# A nanobody on the antitoxin HicB: reading an interface one substitution at a time

## The starting design and how it sits

The target is the antitoxin HicB from Chromatiales, possibly a single domain of it. HicB proteins neutralize the toxin HicA, their partner in a bacterial toxin–antitoxin system.

Target sequence: MNVNCYIYQITWSPEDDAYLGRCVEFPALSWLASTPEEALLGIRQVIADVIADLEINAESIPEPVDKKHYCKAA

The binder is a nanobody, a single antibody domain of 118 residues that usually grips its target through three loops, CDR1 to CDR3.

Starting binder sequence: QVQLQESGGGLVQPGGSLRLSCIASGRTDSISTMGWFRQVPGKERTFVSGIIVRSGSTYYVNSVKGRFTISRDRAKNTVYLQMNSLKPEDTAVYYCAAQTYDEPGRYWGQGTQVTVSS

Structure prediction before any mutation:
């Protein structure tokens, strides 16, 4: 599974005084970091962990909503 | 549905060490991340360190890198923050936080005071 095909959003969170990484396909998940780059890397790792759990349990994994513009080879 | 309980705060001299613990209970199998924030009176709570529970990947704000180490014991649903080379500017209330993979938002602990004073 290629987590780079999902849509990530990095925003500043005034409440947390940190950058917030989110993923459109997994709206309950997020990751905070002091830089936008680290927030992106962190949310990708969280998504990868969740996908691994879903795969082990043979559960469905959300499909990327815009593979054309976000998908790249691993 | 997730409860967090911190411990390990206290008074310490500059250069000293403390280890904070955070025990999770409730829906602990749904926790995706745990971490630590700190708050100085009159200021916003700020992120200190985090860990992705399943992978063990860790992150630190620059001001604590090399001095603080976050770790977890998955069997005990516990996260630790080892704080070495403490400085007066580390003085704050430290809060444990957790996120689940299936519900938006964060769960918070009650906070534990860390005071670094000569």
């Amino acid at each position: 599974m290629n987590v780079n095909c999902y849509i990530y959003q990095i925003t500043w969170s005034p409440e947390d005084d940190a950058y917030l990484g989110r993923c459109v396909e997994f709206p309950a998940l997020s990751w905070l970091a002091s830089t936008p780059e680290e927030a992106l890397l962190g949310i990708r790792q969280v998504i990868a962990d969740v996908i691994a759990d879903l795969e082990i349990n043979a559960e469905s994994i959300p499909e990327p909503v815009d593979k054309k513009h976000y998908c790249k080879a691993a | 549905q997730v409860q967090l309980q911190e411990s390990g705060g206290g008074l310490v001299q500059p250069g000293g060490s403390l280890r904070l613990s955070c025990i999770a209970s409730g829906r602990t199998d749904s926790i995706s991340t745990m971490g630590w924030f700190r708050q100085v009176p009159g200021k916003e709570r700020t992120f200190v360190s985090g860990i992705i529970v399943r992978s063990g990947s860790t992150y630190y704000v620059n001001s604590v890198k090399g001095r603080f180490t976050i770790s977890r014991d998955r069997a005990k649903n516990t996260v630790y923050l080892q704080m070495n080379s403490l400085k007066p500017e580390d003085t704050a209330v430290y809060y444990c936080a957790a996120q689940t993979y299936d519900e938006p938002g964060r769960y918070w602990g009650q906070g534990t005071q860390v005071t670094v004073s000569s």

Residues are numbered sequentially along each chain. The structures are computed, and so is every effect on binding, judged from how a prediction model rates the modeled interface; nothing here is measured, and whether any design really binds is unknown.

The starting design has no reliable placement on HicB, so its contacts cannot be read. Each candidate below changes the parent sequence, meaning the best design so far.

## CDR2 and CDR3: finding a placement

The first candidate is p.Ile52Tyr/p.Tyr101Asn/p.Glu103Asp, with position 52 in CDR2 and the other two in CDR3. What the old residues touch is unknown. The binder carrying these substitutions is a weaker predicted hit than the parent sequence, which stays as it was. The new side chains have no trustworthy contacts either, so the result has no structural explanation.

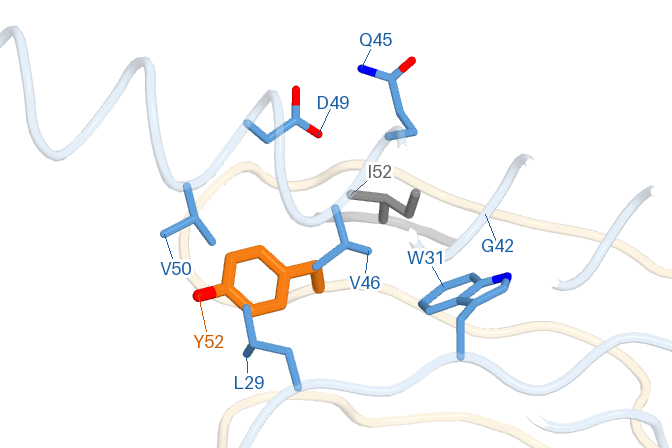
Binder p.Ile52Tyr near target Trp31, Gln45 and Val46, with the old side chain gray, the new one orange and the target's residues blue. The close-ups each come from a single predicted structure, whose polar contacts are dashed; the text counts only contacts that most of the models share.

Next comes p.Ser57Leu/p.Gln99Asn/p.Arg106Tyr, one substitution in CDR2 and two in CDR3. The old contacts are again unreadable. Within the binding region, this set is predicted to disfavor binding, and the parent sequence stays. No dependable placement appears, so none of the three can be singled out.

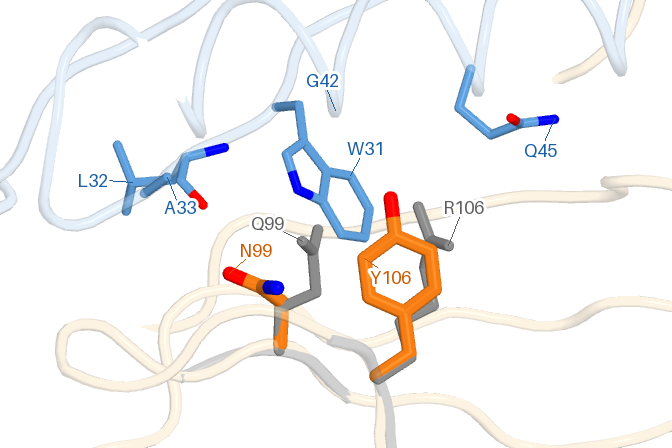
Binder p.Gln99Asn and p.Arg106Tyr near target Trp31, Leu32 and Gln45, with the old binder laid onto the new pose.

The third candidate is p.Ile52Met/p.Arg54Leu/p.Gln99Glu. It alters two CDR2 positions and one in CDR3, still without known starting contacts. When it is modeled, the complex is strongly stabilized by prediction, and all three substitutions carry forward. A confident interface now appears. Met52 lies against target Trp31, Gly42, Gln45 and Val46; Leu54 covers Asp49, Val50 and Asp53; and Glu99 hydrogen-bonds to both the backbone and side chain of Ser30. A plausible reading is that nonpolar CDR2 side chains suit the nonpolar parts of this surface while Glu99 meets a polar spot, but the three effects cannot be separated.

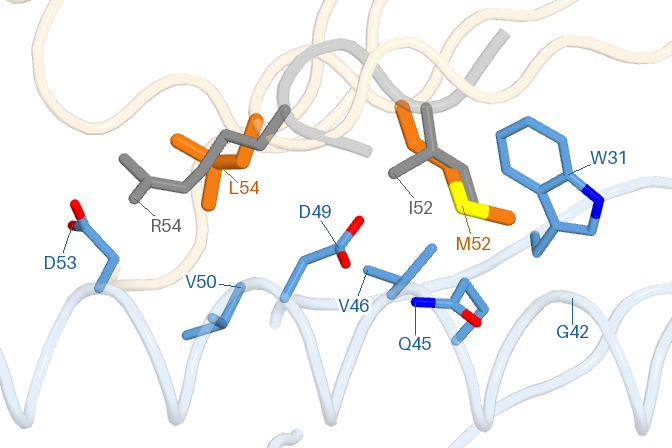
Binder p.Ile52Met and p.Arg54Leu beside target Trp31, Val46, Asp49 and Val50.

## Position 50, at the start of CDR2

Gly50 has no side chain and only grazes target Trp31. The candidate is p.Gly50Phe. Per the run, it appears to compromise binding severely, so Gly50 stays. The confident placement is lost, perhaps because a large aromatic ring is hard to fit here.

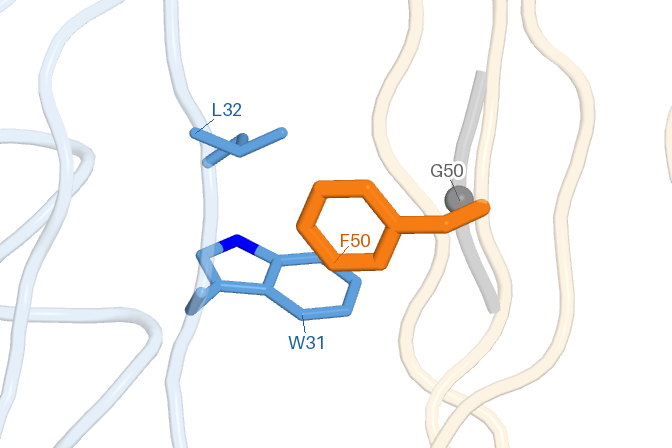
Binder p.Gly50Phe near target Trp31 and Leu32, with the variant laid onto the earlier pose.

The same glycine, with its slight touch on Trp31, is now replaced by an acid in p.Gly50Glu. This is expected to leave binding about as it is, and the parent sequence is kept. Glu50 rests on target Trp31 and its side chain hydrogen-bonds to the backbone of Leu32. These added contacts bring no predicted gain, and they do not show why.

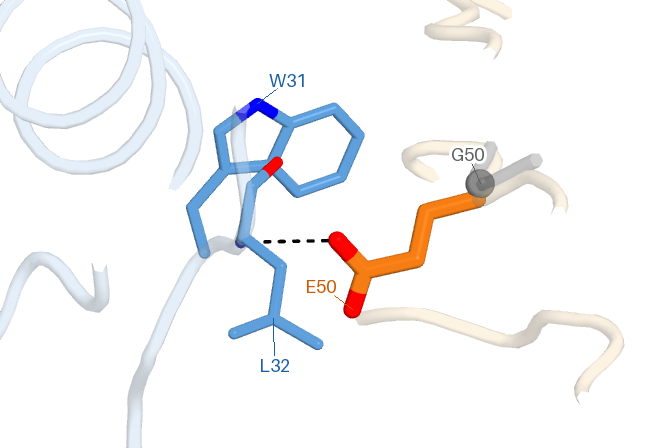
Binder p.Gly50Glu beside target Trp31 and Leu32.

## CDR3 and its CDR2 neighbor

The next candidate, p.Leu54Val/p.Asp102Ala/p.Arg106Asn, spans both loops. In the parent sequence, Leu54 packs against target Asp49, Val50 and Asp53, Asp102 skims Ala28, and Arg106 forms a salt bridge with Asp16. The triple variant is a far weaker predicted hit than the parent sequence, which stays. Its placement is no longer reliable. Asparagine has no charge with which to keep the salt bridge, a likely contributor, but the other two substitutions may matter as much.

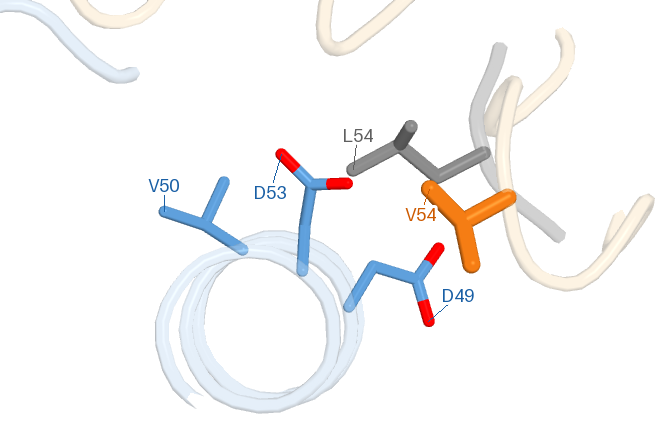
Binder p.Leu54Val near target Asp49, Val50 and Asp53.

At position 99, the candidate is p.Glu99Thr. Glu99 hydrogen-bonds to the backbone and side chain of target Ser30. Threonine within this binding region is predicted to disfavor binding strongly, so Glu99 remains. No confident contacts survive. Threonine is shorter and uncharged, so it probably cannot replace what glutamate does.

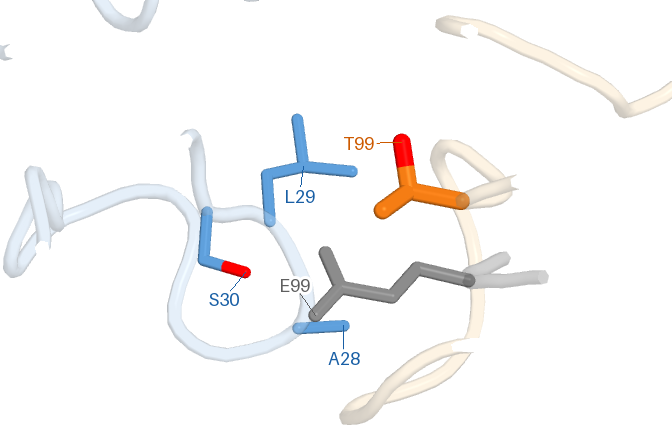
Binder p.Glu99Thr near target Ala28, Leu29 and Ser30.

Tyr101, also in CDR3, packs on target Leu29, Val50 and Leu54. The candidate is p.Tyr101Pro. When proline is modeled here, the complex is greatly destabilized by prediction, and Tyr101 stays. The interface can no longer be placed with confidence. Proline's ring restricts the backbone, which may prevent the loop from taking the shape it needs.

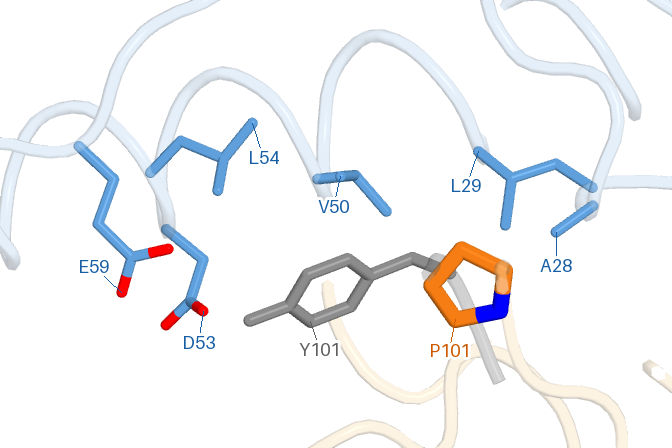
Binder p.Tyr101Pro near target Leu29, Val50 and Leu54, with the variant laid onto the earlier pose.

## The far end of CDR2, and position 50 again

Tyr59 does two jobs: it packs on target Trp31, Ala33 and Glu38, and it hydrogen-bonds to Glu38 and to the backbone and side chain of Ser34. The candidate p.Tyr59Phe removes only the hydroxyl group. Per the run, it appears to compromise binding severely, and Tyr59 is retained. Phe59 still packs on Trp31, Ala33 and Ser34, but every hydrogen bond is gone. The lost polar contacts are the likely cause.

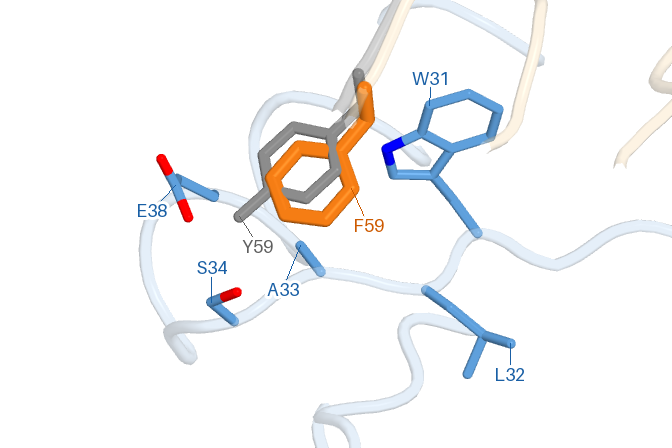
Binder p.Tyr59Phe beside target Trp31, Ser34 and Glu38.

Back at Gly50, which barely meets target Trp31, the candidate is p.Gly50Trp. It is expected to weaken binding greatly, so glycine stays. Trp50 nevertheless packs on target Trp31 and Leu32. The contacts alone do not explain the loss; the bulk of the side chain may carry a cost they do not show.

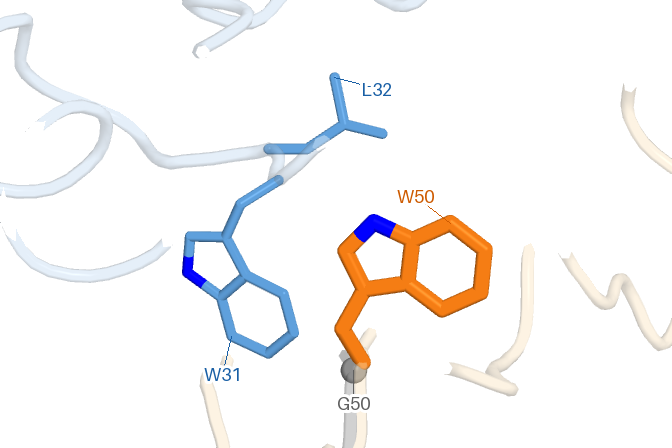
Binder p.Gly50Trp beside target Trp31 and Leu32.

Position 59 returns with p.Tyr59Gln, a polar replacement for the tyrosine that packs on Trp31, Ala33 and Glu38 and hydrogen-bonds to Ser34 and Glu38. This binder is a predicted hit comparable to the parent sequence, which is left unchanged. Gln59 keeps the packing on Trp31 and Ala33 but makes none of the old hydrogen bonds. Elsewhere, the backbone of binder Tyr60 gains a hydrogen bond to Ser34, while binder Leu54 loses its packing on Val50. The new bond to Ser34 may offset part of the loss.

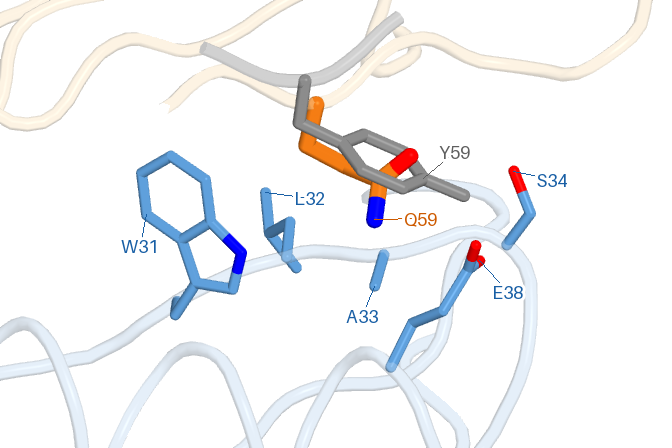
Binder p.Tyr59Gln beside target Trp31, Ala33, Ser34 and Glu38.

## The CDR3 tip and the middle of CDR2

Tyr101, which packs on target Leu29, Val50 and Leu54, now becomes a smaller nonpolar residue in p.Tyr101Val. Within the binding region, this substitution is predicted to favor binding, a plain improvement, and Val101 joins the parent sequence. It still packs on Leu29 and Val50 but gives up Leu54. A compact nonpolar side chain seems to suit this spot, although the contact list, being shorter, does not explain the gain.

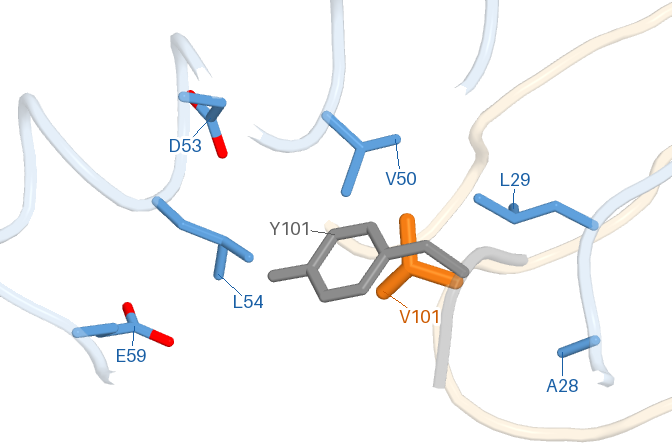
Binder p.Tyr101Val beside target Leu29, Val50 and Leu54.

The next candidate is p.Ile51Val/p.Ser55Asn/p.Asp102Asn. Ile51 and Asp102 make only faint contact, with target Trp31 and Ala28 respectively, whereas Ser55 hydrogen-bonds to Asp49. When the set is modeled, the complex is greatly destabilized by prediction, and all three old residues stay. The confident placement disappears. Losing the Ser55 bond could contribute, but no single substitution can be blamed.

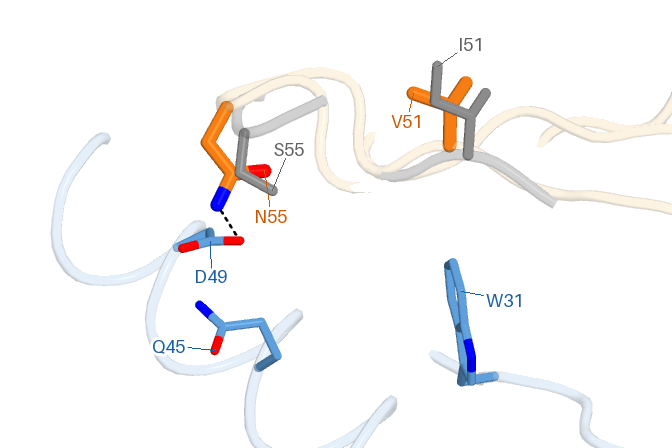
Binder p.Ile51Val and p.Ser55Asn near target Trp31, Gln45 and Asp49.

Another triple follows, p.Leu54Phe/p.Tyr59Lys/p.Val101Ile. Leu54 packs on target Asp49, Val50 and Asp53; Tyr59 packs on Trp31, Ala33 and Glu38 and hydrogen-bonds to Ser34 and Glu38; Val101 packs on Leu29 and Val50. Per the run, the combination appears to compromise binding severely, and none of it is kept. No reliable contacts remain to show which change does the damage.

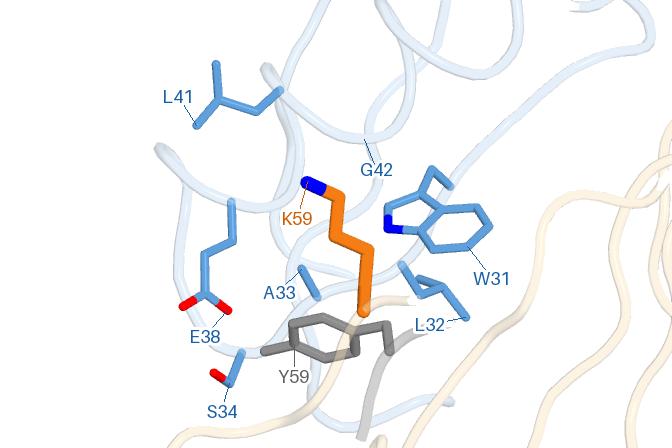
Binder p.Tyr59Lys near target Trp31, Ser34 and Glu38.

At position 99, p.Glu99Asp keeps the negative charge but shortens the side chain. Glu99 hydrogen-bonds to the backbone and side chain of target Ser30. Aspartate is expected to weaken binding greatly, so glutamate stays. The model again loses its confident placement. Charge alone seems insufficient; the extra length of glutamate probably matters too.

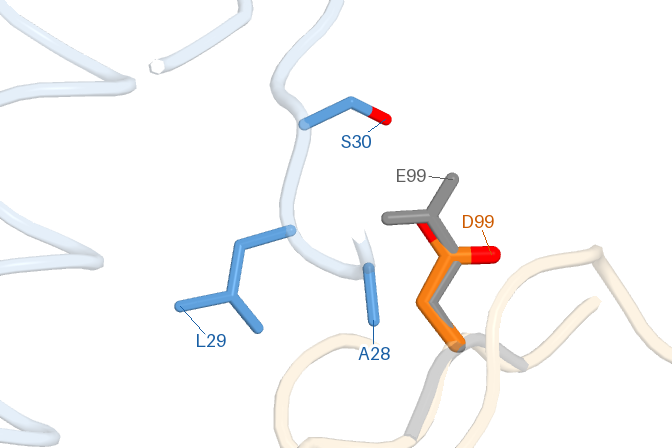
Binder p.Glu99Asp near target Ala28, Leu29 and Ser30, with the variant laid onto the earlier pose.

## CDR2 as a whole, then the CDR3 base

The candidate p.Gly50Arg/p.Met52Ala/p.Tyr59Asp changes three CDR2 positions. Gly50 grazes target Trp31; Met52 packs on Trp31, Gly42, Gln45 and Val46; Tyr59 packs on Trp31, Ala33 and Glu38 and hydrogen-bonds to Ser34 and Glu38. The variant is a far weaker predicted hit than the parent sequence, which stays. No dependable interface is left. Alanine offers much less nonpolar surface than methionine, and aspartate brings a negative charge near Glu38; either could hurt, but their shares are unknown.

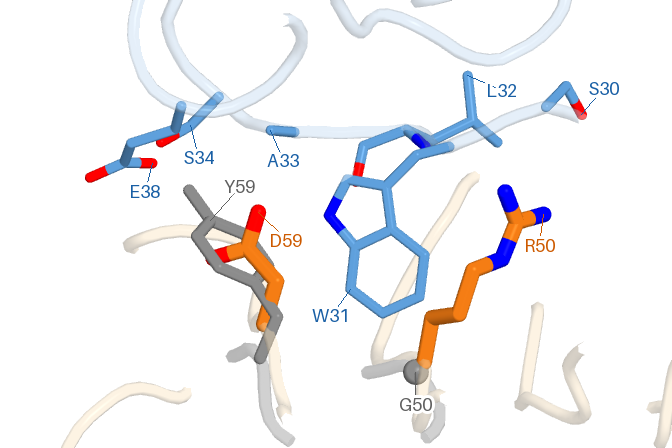
Binder p.Gly50Arg and p.Tyr59Asp near target Trp31, Leu32, Ser34 and Glu38.

In CDR3, Arg106 forms a salt bridge with target Asp16, and the candidate is p.Arg106Tyr. Within this binding region, tyrosine is predicted to disfavor binding strongly, so Arg106 remains. The confident placement is lost. Tyrosine lacks arginine's positive charge and cannot rebuild the salt bridge, the likeliest reason.

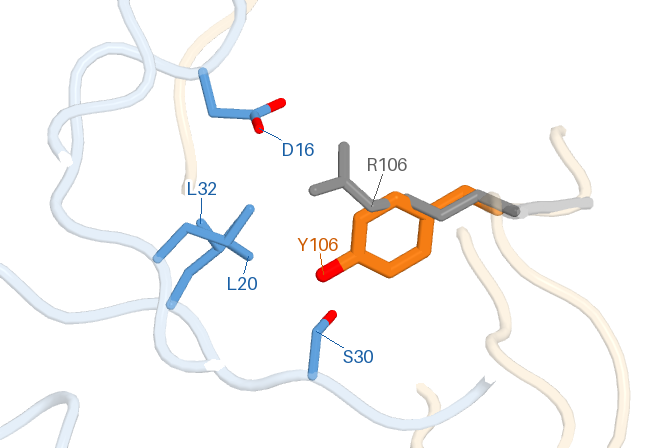
Binder p.Arg106Tyr near target Asp16, Leu20 and Leu32, with the variant laid onto the earlier pose.

Pro104 packs on target Ala28, and the candidate is p.Pro104Tyr. When tyrosine is modeled here, the complex is greatly destabilized by prediction, and proline stays. The binder shifts on the target, and Tyr104 finds no lasting contact. A bulkier, less rigid residue may not suit this part of the loop.

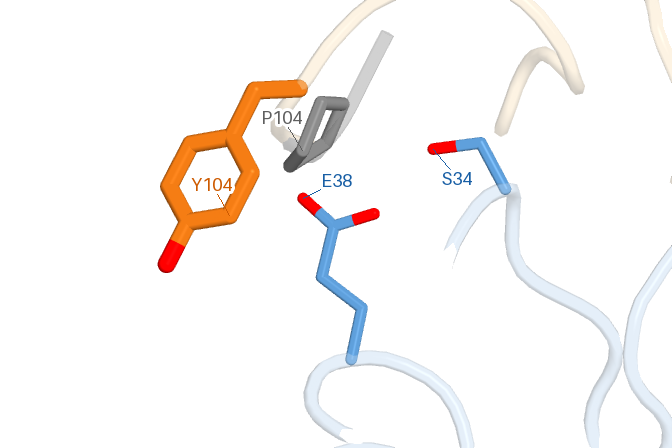
Binder p.Pro104Tyr near target Ser34 and Glu38, with the old binder laid onto the new pose.

Finally, p.Leu54Val tests this position alone. Leu54 packs on target Asp49, Val50 and Asp53. Per the run, the substitution appears to compromise binding severely, and leucine stays. Val54 reaches only Asp49, though the backbone of neighboring Ser55 gains a hydrogen bond to that residue. The shorter side chain probably leaves too much of the surface uncovered.

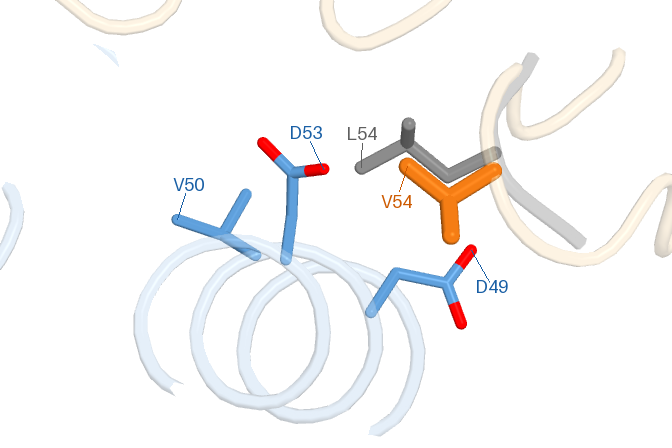
Binder p.Leu54Val beside target Asp49, Val50 and Asp53.

The best design overall is therefore the start with p.Ile52Met/p.Arg54Leu/p.Gln99Glu/p.Tyr101Val, and it is predicted to be a far stronger binder than the start.

Final binder sequence: QVQLQESGGGLVQPGGSLRLSCIASGRTDSISTMGWFRQVPGKERTFVSGIMVLSGSTYYVNSVKGRFTISRDRAKNTVYLQMNSLKPEDTAVYYCAAETVDEPGRYWGQGTQVTVSS

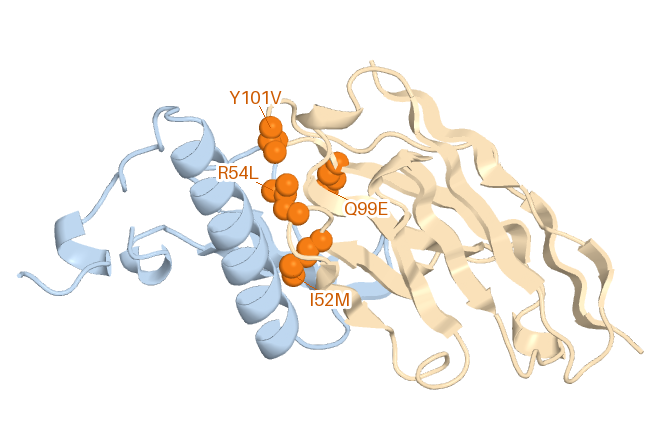
The whole final complex, with the target pale blue, the binder pale orange and the side chains that differ from the start shown as orange spheres.

## What this target wants from a binder

The predictions favor a nonpolar CDR2 center facing the target's Trp31 and the helix from Gly42 to Asp53. Leucine at binder position 54 is the best supported choice, since valine alone falls far short. Met52 fills the neighboring patch, but alanine there was tried only alongside other changes. Ser55 bonds to Asp49, and its importance is likewise unproven.

Position 59 favors a side chain that is polar as well as able to pack: tyrosine and glutamine are predicted to be similar, phenylalanine much worse. At position 50, glycine or glutamate is tolerated, while large aromatics are best avoided.

In CDR3, the predictions favor glutamate at 99, with both its charge and its length, facing Ser30. They favor a small nonpolar valine at 101, not proline, against Leu29 and Val50; proline at 104 against Ala28; and a positively charged arginine at 106 for Asp16.

The framework also contributes: Arg45 forms a second salt bridge with Asp16, and Phe47 packs on Ala18 and Leu32. Neither was varied, so keeping them is a cautious choice, not a tested one.